# Binding a strand edge and its flanks on an acyl-CoA thioesterase

This site on a Bacillota acyl-CoA thioesterase poses a mixed chemical problem. A strand offers backbone hydrogen bonds, while the surface around it interleaves hydrophobic patches, glycines and charged side chains. A binder has to suit them all at once.

Target: MKEPFRAKQSEVAISNLMQPFQSNTYGKIHGGEIMKMMDNAAGIIAHRHCRTFIATARVDQMEFHIPISIGNLVICEGRLTYVGKHSMEVMVTVLVDDLDADSPLKVALTSYFTLVAIDKNGKPVPVPPLEVVTEEDKKLYEEGKARYLAYKASREEHS

Starting 73-residue minibinder: MTYSEEGNKKTLTHKFEKDGIEYYAKFTLTKSDDGIRKIDPEEHASSDDDDDLIAFFAYVKELLIGFLDIVDQ

A model of the two together, with the target as the first chain:
Amino acid sequence: MKEPFRAKQSEVAISNLMQPFQSNTYGKIHGGEIMKMMDNAAGIIAHRHCRTFIATARVDQMEFHIPISIGNLVICEGRLTYVGKHSMEVMVTVLVDDLDADSPLKVALTSYFTLVAIDKNGKPVPVPPLEVVTEEDKKLYEEGKARYLAYKASREEHS
Amino acid sequence: MTYSEEGNKKTLTHKFEKDGIEYYAKFTLTKSDDGIRKIDPEEHASSDDDDDLIAFFAYVKELLIGFLDIVDQ
């Protein structure tokens, strides 16, 4: 097992100025466009942590708090929160900047993506450990572990 | 594939079988009175094989993207 990755490699931000071709006829950005950005952010974080092929294995409940419009700057932030034996959890937060307003960024959406590290044949491989330093890191790690264990329990009972 | 709308819920359900394995995906959008929209993905496969599960979720992800395009307006 290699040394744990540093915190700066466990975070990423992707931004995009929302264009008309990404919107519905009412000028609201398609939710699928936002999800593709979220998946990309999660994948980059997981890839940097493992340096292996990555597959998204699960997306938890998504909450859409505000609509996103043409011309908004969308900032998609990802943070690695928990690692299991072969899996990683990335908390993805979508922020919106209405460039015409002098106001704080607004949270539009948060979700948790679960990704699996795999080899070239699609077989799961071990994930390096995550360095947990601050009290916030610890809290997020424990919450992510709880989500993982709840998912495993649910799958085993229903399979 | 079945799509339905009832009250404050929009639901897409897709079930199929391949090579003896049963696959199930269900996406539910629920709109609360405060305007927040929650999307709950559910998926299940009758296989424990990692290759089957990984390939299945690649398909689930594409379905979810499509669902979000339809309902997130």

The binder pairs its fourth strand with target Met62 and Phe64 and lays its helix alongside. All structures and effects on binding here are computed predictions, not measurements.

## Design 1

Binder Phe57 lies along target residues Thr56 to Val59, while binder Asp69 touches target His30 and hydrogen-bonds to Gly32. What does F57Y/D69N do?

Result: Predicted binding is essentially unchanged, so the starting design remains the current lead. Tyr57 hydrogen-bonds to target Tyr151 and Arg155, and Asn69 adds bonds to target His30 and Glu33. Lost packing at binder positions 57 and 68 may offset these gains.

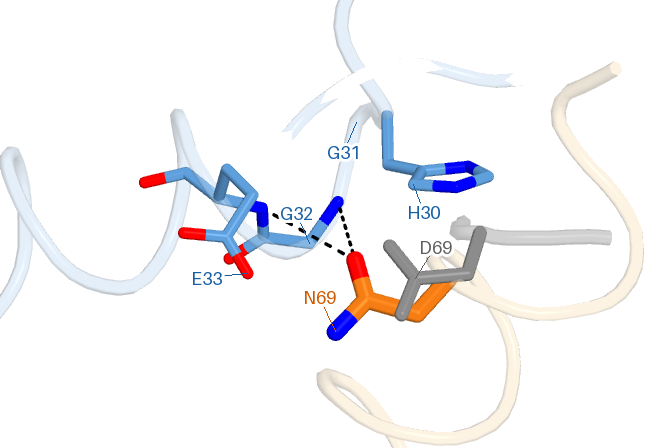
D69N beside target His30 to Glu33, with the old side chain gray, the new one orange and target residues blue. These views use one predicted model apiece and draw its polar contacts as dashes; the description keeps to bonds found in a majority of the models.

## Design 2

Binder Lys61 forms a salt bridge with target Asp39, and binder Asp72 rests against target Gly31 and Phe64. How does K61R/D72Y fare?

Result: The pair is predicted to impair binding severely. Both positions keep their contacts, and Tyr72 adds a hydrogen bond to the target's Ile66 backbone, so the contacts do not explain the loss.

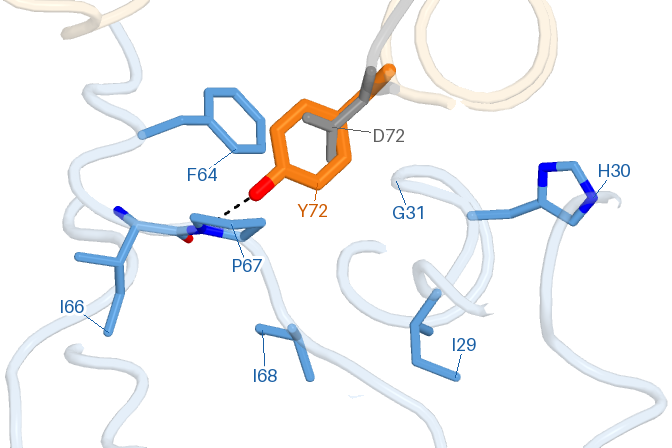
D72Y with target Gly31, Phe64 and Ile66.

## Design 3

Binder Ile54, in the helix, only grazes target Ala55, Ile118 and Gly122; binder Asp72 meets target Gly31 and Phe64. What follows from I54L/D72N?

Result: This is predicted to improve binding and becomes the current lead. Leu54 settles against target Ile118 and Gly122, while Asn72 retains target Gly31. Leucine's branching may fit this patch better, though removing the charge at 72 could also contribute.

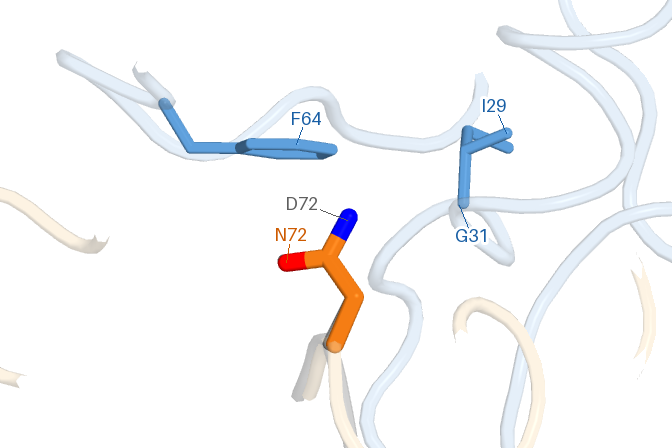
D72N with target Ile29, Gly31 and Phe64.

## Design 4

On the binder's pairing strand, Pro41 touches target Asp60 and His44 touches target His158. What is the effect of P41T/H44Y?

Result: Binding is predicted to improve, and both mutations are carried forward. Thr41 hydrogen-bonds to the target's Val59 backbone, and Tyr44 stays against target His158. Threonine generally suits a strand better than proline, a plausible but unisolated contribution.

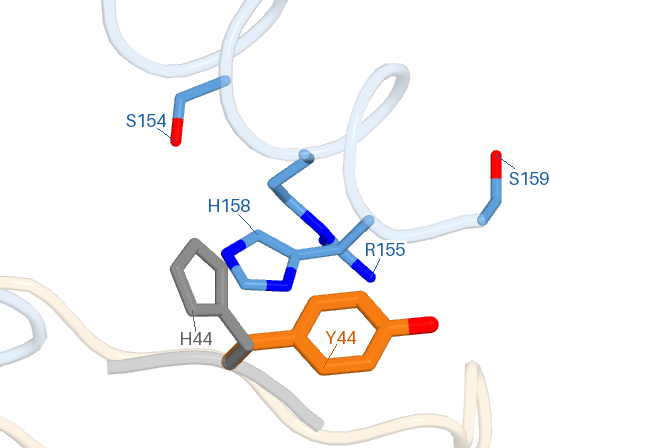
H44Y with target Arg155, His158 and Ser159.

## Design 5

Binder Gly35 brushes target Phe64 and His65, while binder Ile65 sits against target Gly32, Met35 and Lys36. What happens with G35P/I65L?

Result: The mutations are predicted to impair binding sharply. The binder cannot be placed reliably, leaving no contacts to interpret. Proline may distort the strand, or leucine may fit poorly beneath the helix.

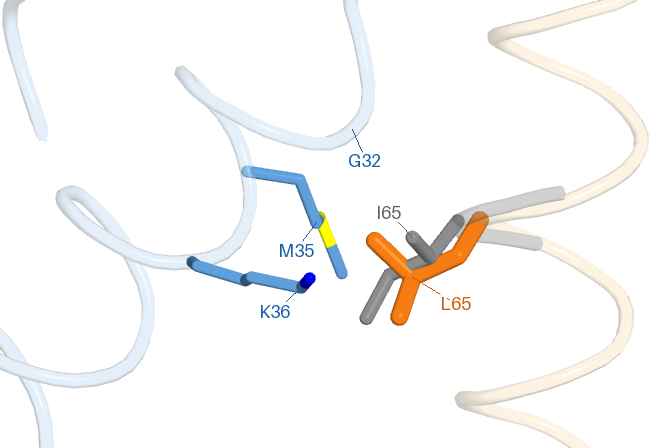
I65L with target Gly32, Met35 and Lys36.

## Design 6

Binder Tyr44, Phe57 and Asp69 touch target His158, Ala57 and His30, respectively, and Asp69 also bonds to target Gly32. How does Y44L/F57A/D69L compare?

Result: It is predicted to impair binding greatly. All three positions retain their packing partners, but Leu69 loses the hydrogen bond to target Gly32. That loss, or space left by the smaller Ala57, may be responsible.

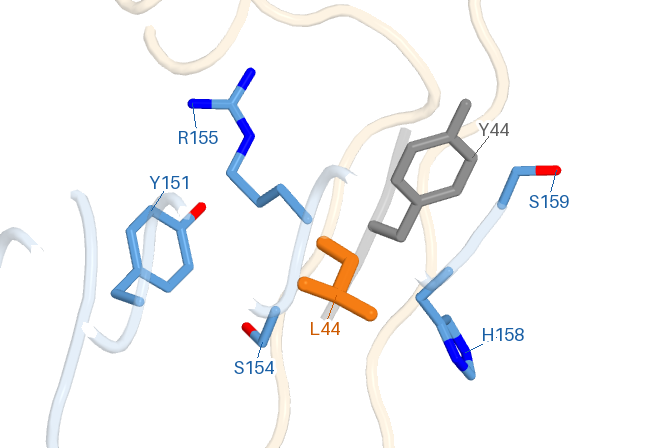
Y44L with target Tyr151, Arg155 and His158.

## Design 7

Binder Lys38 touches target Glu63, binder Lys61 meets target Asp39 and Thr56, and binder Asn72 skims target Gly31 and Phe64. What does K38P/K61Y/N72T do?

Result: A large impairment of binding is predicted. Thr72 bonds to the target's Gly31 backbone, but Tyr61 trades the salt bridge for a hydrogen bond, and Pro38 makes little contact. Lost charge pairing and proline within the strand are both plausible causes.

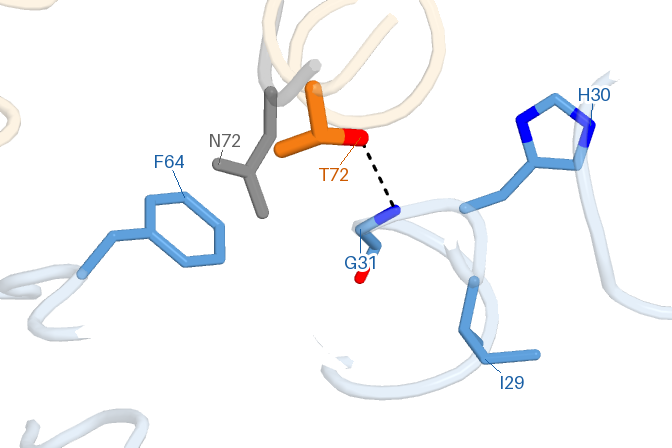
N72T with target His30, Gly31 and Phe64.

## Design 8

Binder Tyr44 leans on target His158, while binder Asn72 lies loosely near target Gly31 and Phe64. What comes of Y44N/N72L?

Result: The pair is predicted to impair binding. Asn44 hydrogen-bonds to target Arg155; Leu72 makes a backbone bond with target Gly31 and touches Phe64. Binder Ile39 and Leu68 both lose contact with that phenylalanine, which may outweigh the additions.

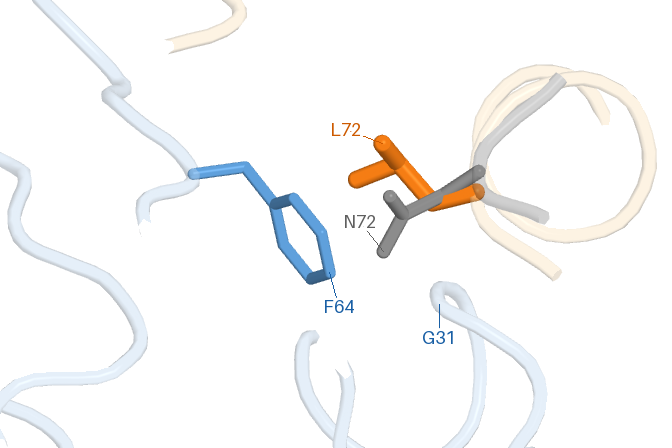
N72L with target Gly31 and Phe64.

## Design 9

Binder Leu54 contacts target Ile118 and Gly122, binder Ile65 covers target Gly32, Met35 and Lys36, and binder Asn72 grazes target Gly31. How does L54V/I65L/N72D fare?

Result: It is predicted to impair binding severely. Although Asp72 bonds to target Gly31, Val54 loses target Gly122 and Leu65 loses target Gly32. The helix may sit less snugly against these glycines.

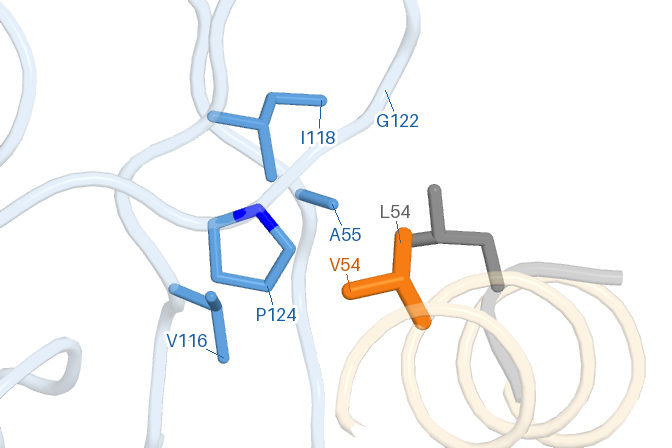
L54V with target Ile118, Gly122 and Pro124.

## Design 10

Binder Lys38 touches target Glu63, binder Glu43 brushes target Ala57 and Arg58, and binder Asp69 engages target His30 and Gly32. What is the effect of K38H/E43Q/D69N?

Result: Together they are predicted to improve binding, and all three enter the current lead. Gln43 gains a hydrogen bond to the target's Ala57 backbone, while His38 and Asn69 preserve existing contacts. The added bond may secure the strand, though no mutation can be credited alone.

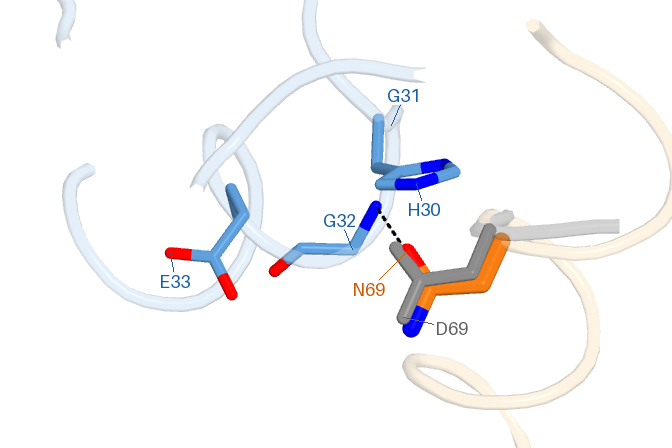
D69N with target His30, Gly31, Gly32 and Glu33.

## Design 11

Binder Tyr24, on the third strand, scarcely reaches target His158, and binder Phe57 rests on target Ala57. What happens with Y24W/F57L?

Result: This is predicted to impair binding. Trp24 now lies against target His158, and Leu57 still touches target Ala57. The contacts offer no clear explanation, although leucine may fill less space than the ring did.

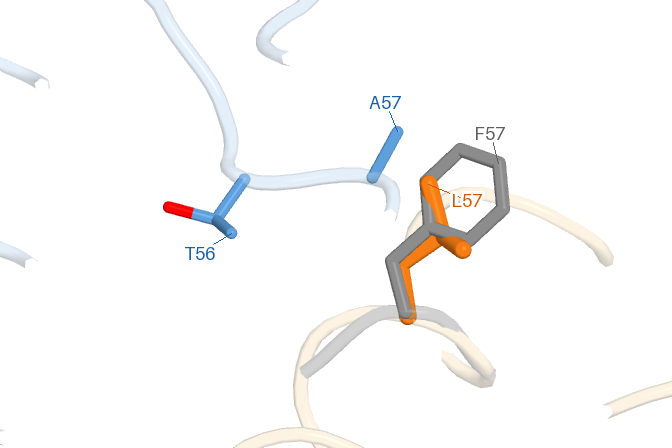
F57L with target Thr56 and Ala57.

## Design 12

Binder Asp51 skims target Asn121 and Lys123, while binder Leu68 nestles among target Gly31, Met35, Met62 and Phe64. What does D51H/L68I do?

Result: Binding is predicted to stay about level, and neither mutation is kept. His51 remains peripheral and Ile68 keeps the same partners, suggesting that this hydrophobic patch accepts either isomer.

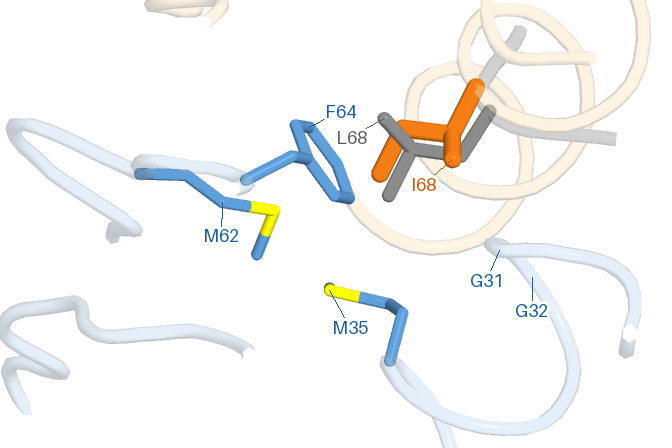
L68I with target Gly31, Met35, Met62 and Phe64.

## Design 13

The backbone of binder Ala45 hydrogen-bonds to target Arg155, and binder Leu54 meets target Ile118 and Gly122. How does A45M/L54R compare?

Result: The mutations are predicted to impair binding. Met45 loses the backbone bond. Arg54 keeps its packing and bonds to target Gly122, but its charge approaches target Lys123. Repulsion and the missing bond could each contribute.

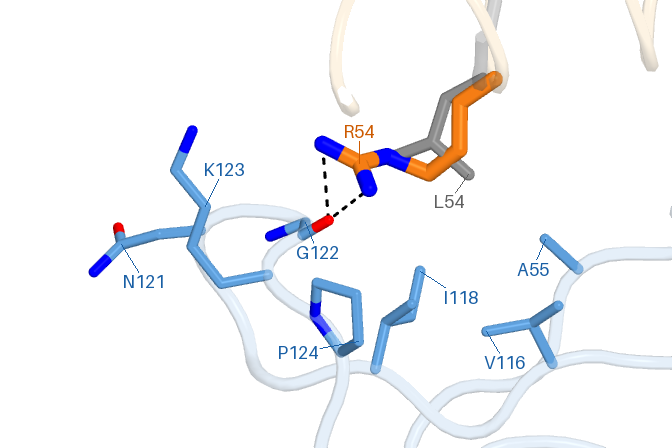
L54R with target Ile118, Gly122 and Lys123.

## Design 14

Binder Glu42 has no consistent target partner, binder Leu54 touches target Ile118 and Gly122, and binder Phe57 touches target Ala57. What follows from E42P/L54F/F57L?

Result: The combination is predicted to impair binding greatly. Phe54 spreads across target Ala55, Val116, Ile118 and Pro124, and Leu57 keeps its partner. However, binder Thr41 and Gln43 lose their hydrogen bonds and Tyr44 leaves target His158, perhaps because proline disrupts their strand.

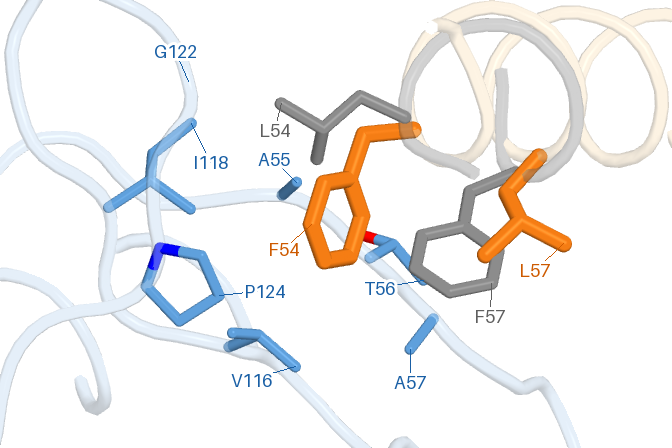
L54F/F57L with target Ala55, Ala57, Val116, Ile118 and Pro124.

## Design 15

Binder Asn69 touches target His30 and bonds to Gly32, while binder Asn72 now rests on target Phe64. What comes of N69D/N72M?

Result: Little change in binding is predicted, and the current lead stands. Asp69 keeps the hydrogen bond but loses target His30, while Met72 touches target Gly31 as well as Phe64. These small shifts may balance.

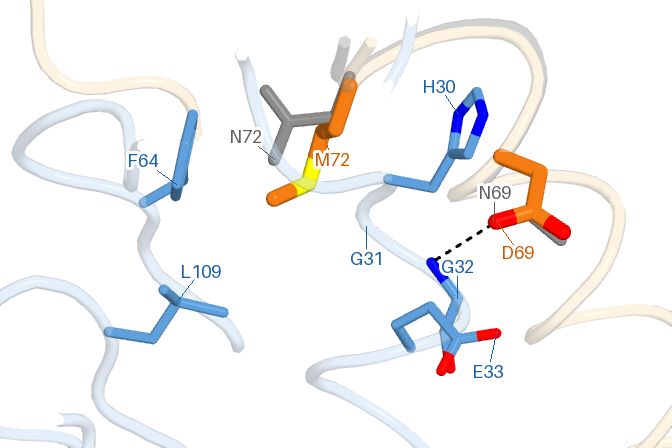
N69D/N72M with target His30, Gly31, Gly32 and Phe64.

## Design 16

Binder Arg37 pairs backbones with target Phe64, binder Gln43 bonds to target Ala57, and binder Leu54 contacts target Ile118 and Gly122. How does R37K/Q43E/L54E fare?

Result: It is predicted to impair binding sharply. Lys37 preserves the pairing, but Glu43 exchanges its hydrogen bond for contact with target Arg58, and Glu54 largely disengages. A carboxylate probably suits that nonpolar patch poorly, and the lost bond may add to the cost.

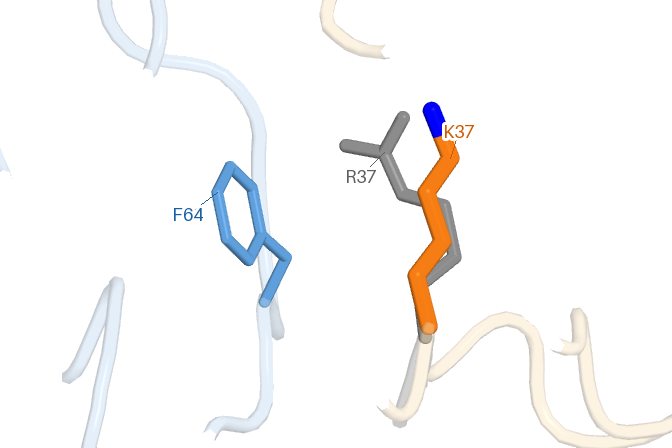
R37K with target Phe64.

## What this target wants from a binder

Design 10 is the best overall. It carries K38H/P41T/E43Q/H44Y/I54L/D69N/D72N and is predicted to bind far better than the start.

Final sequence: MTYSEEGNKKTLTHKFEKDGIEYYAKFTLTKSDDGIRHIDTEQYASSDDDDDLLAFFAYVKELLIGFLNIVNQ

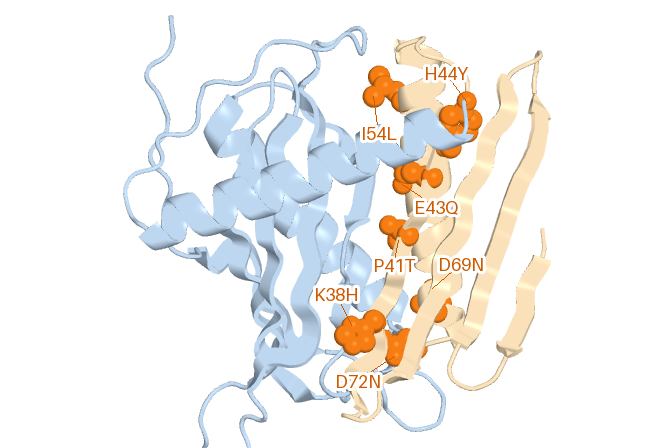
The final complex, with the target pale blue, the binder pale orange and side chains that differ from the start as orange spheres.

Because the mutations came in groups, preferences at single positions are inferences. The predictions favor a regular binder strand, with positions 37 and 39 pairing to the backbone of target Phe64 and Met62. Further along, they favor neutral hydrogen-bonding residues at 41 and 43 and tyrosine at 44, beside target His158.

On the binder's helix, they favor leucine at 54 against target Ile118, an aromatic ring at 57 and lysine at 61 opposite target Asp39. Hydrophobic binder residues Leu64, Ile65 and Leu68 surround target Met35, with isoleucine also tolerated at 68. Asparagine or aspartate at 69 supplies a hydrogen bond to target Gly32.

The predictions disfavor proline in the pairing strand, charge at binder position 54, leucine at 65 and small or aliphatic replacements at 57. They also caution against adding contacts at the expense of existing hydrogen bonds or hydrophobic packing.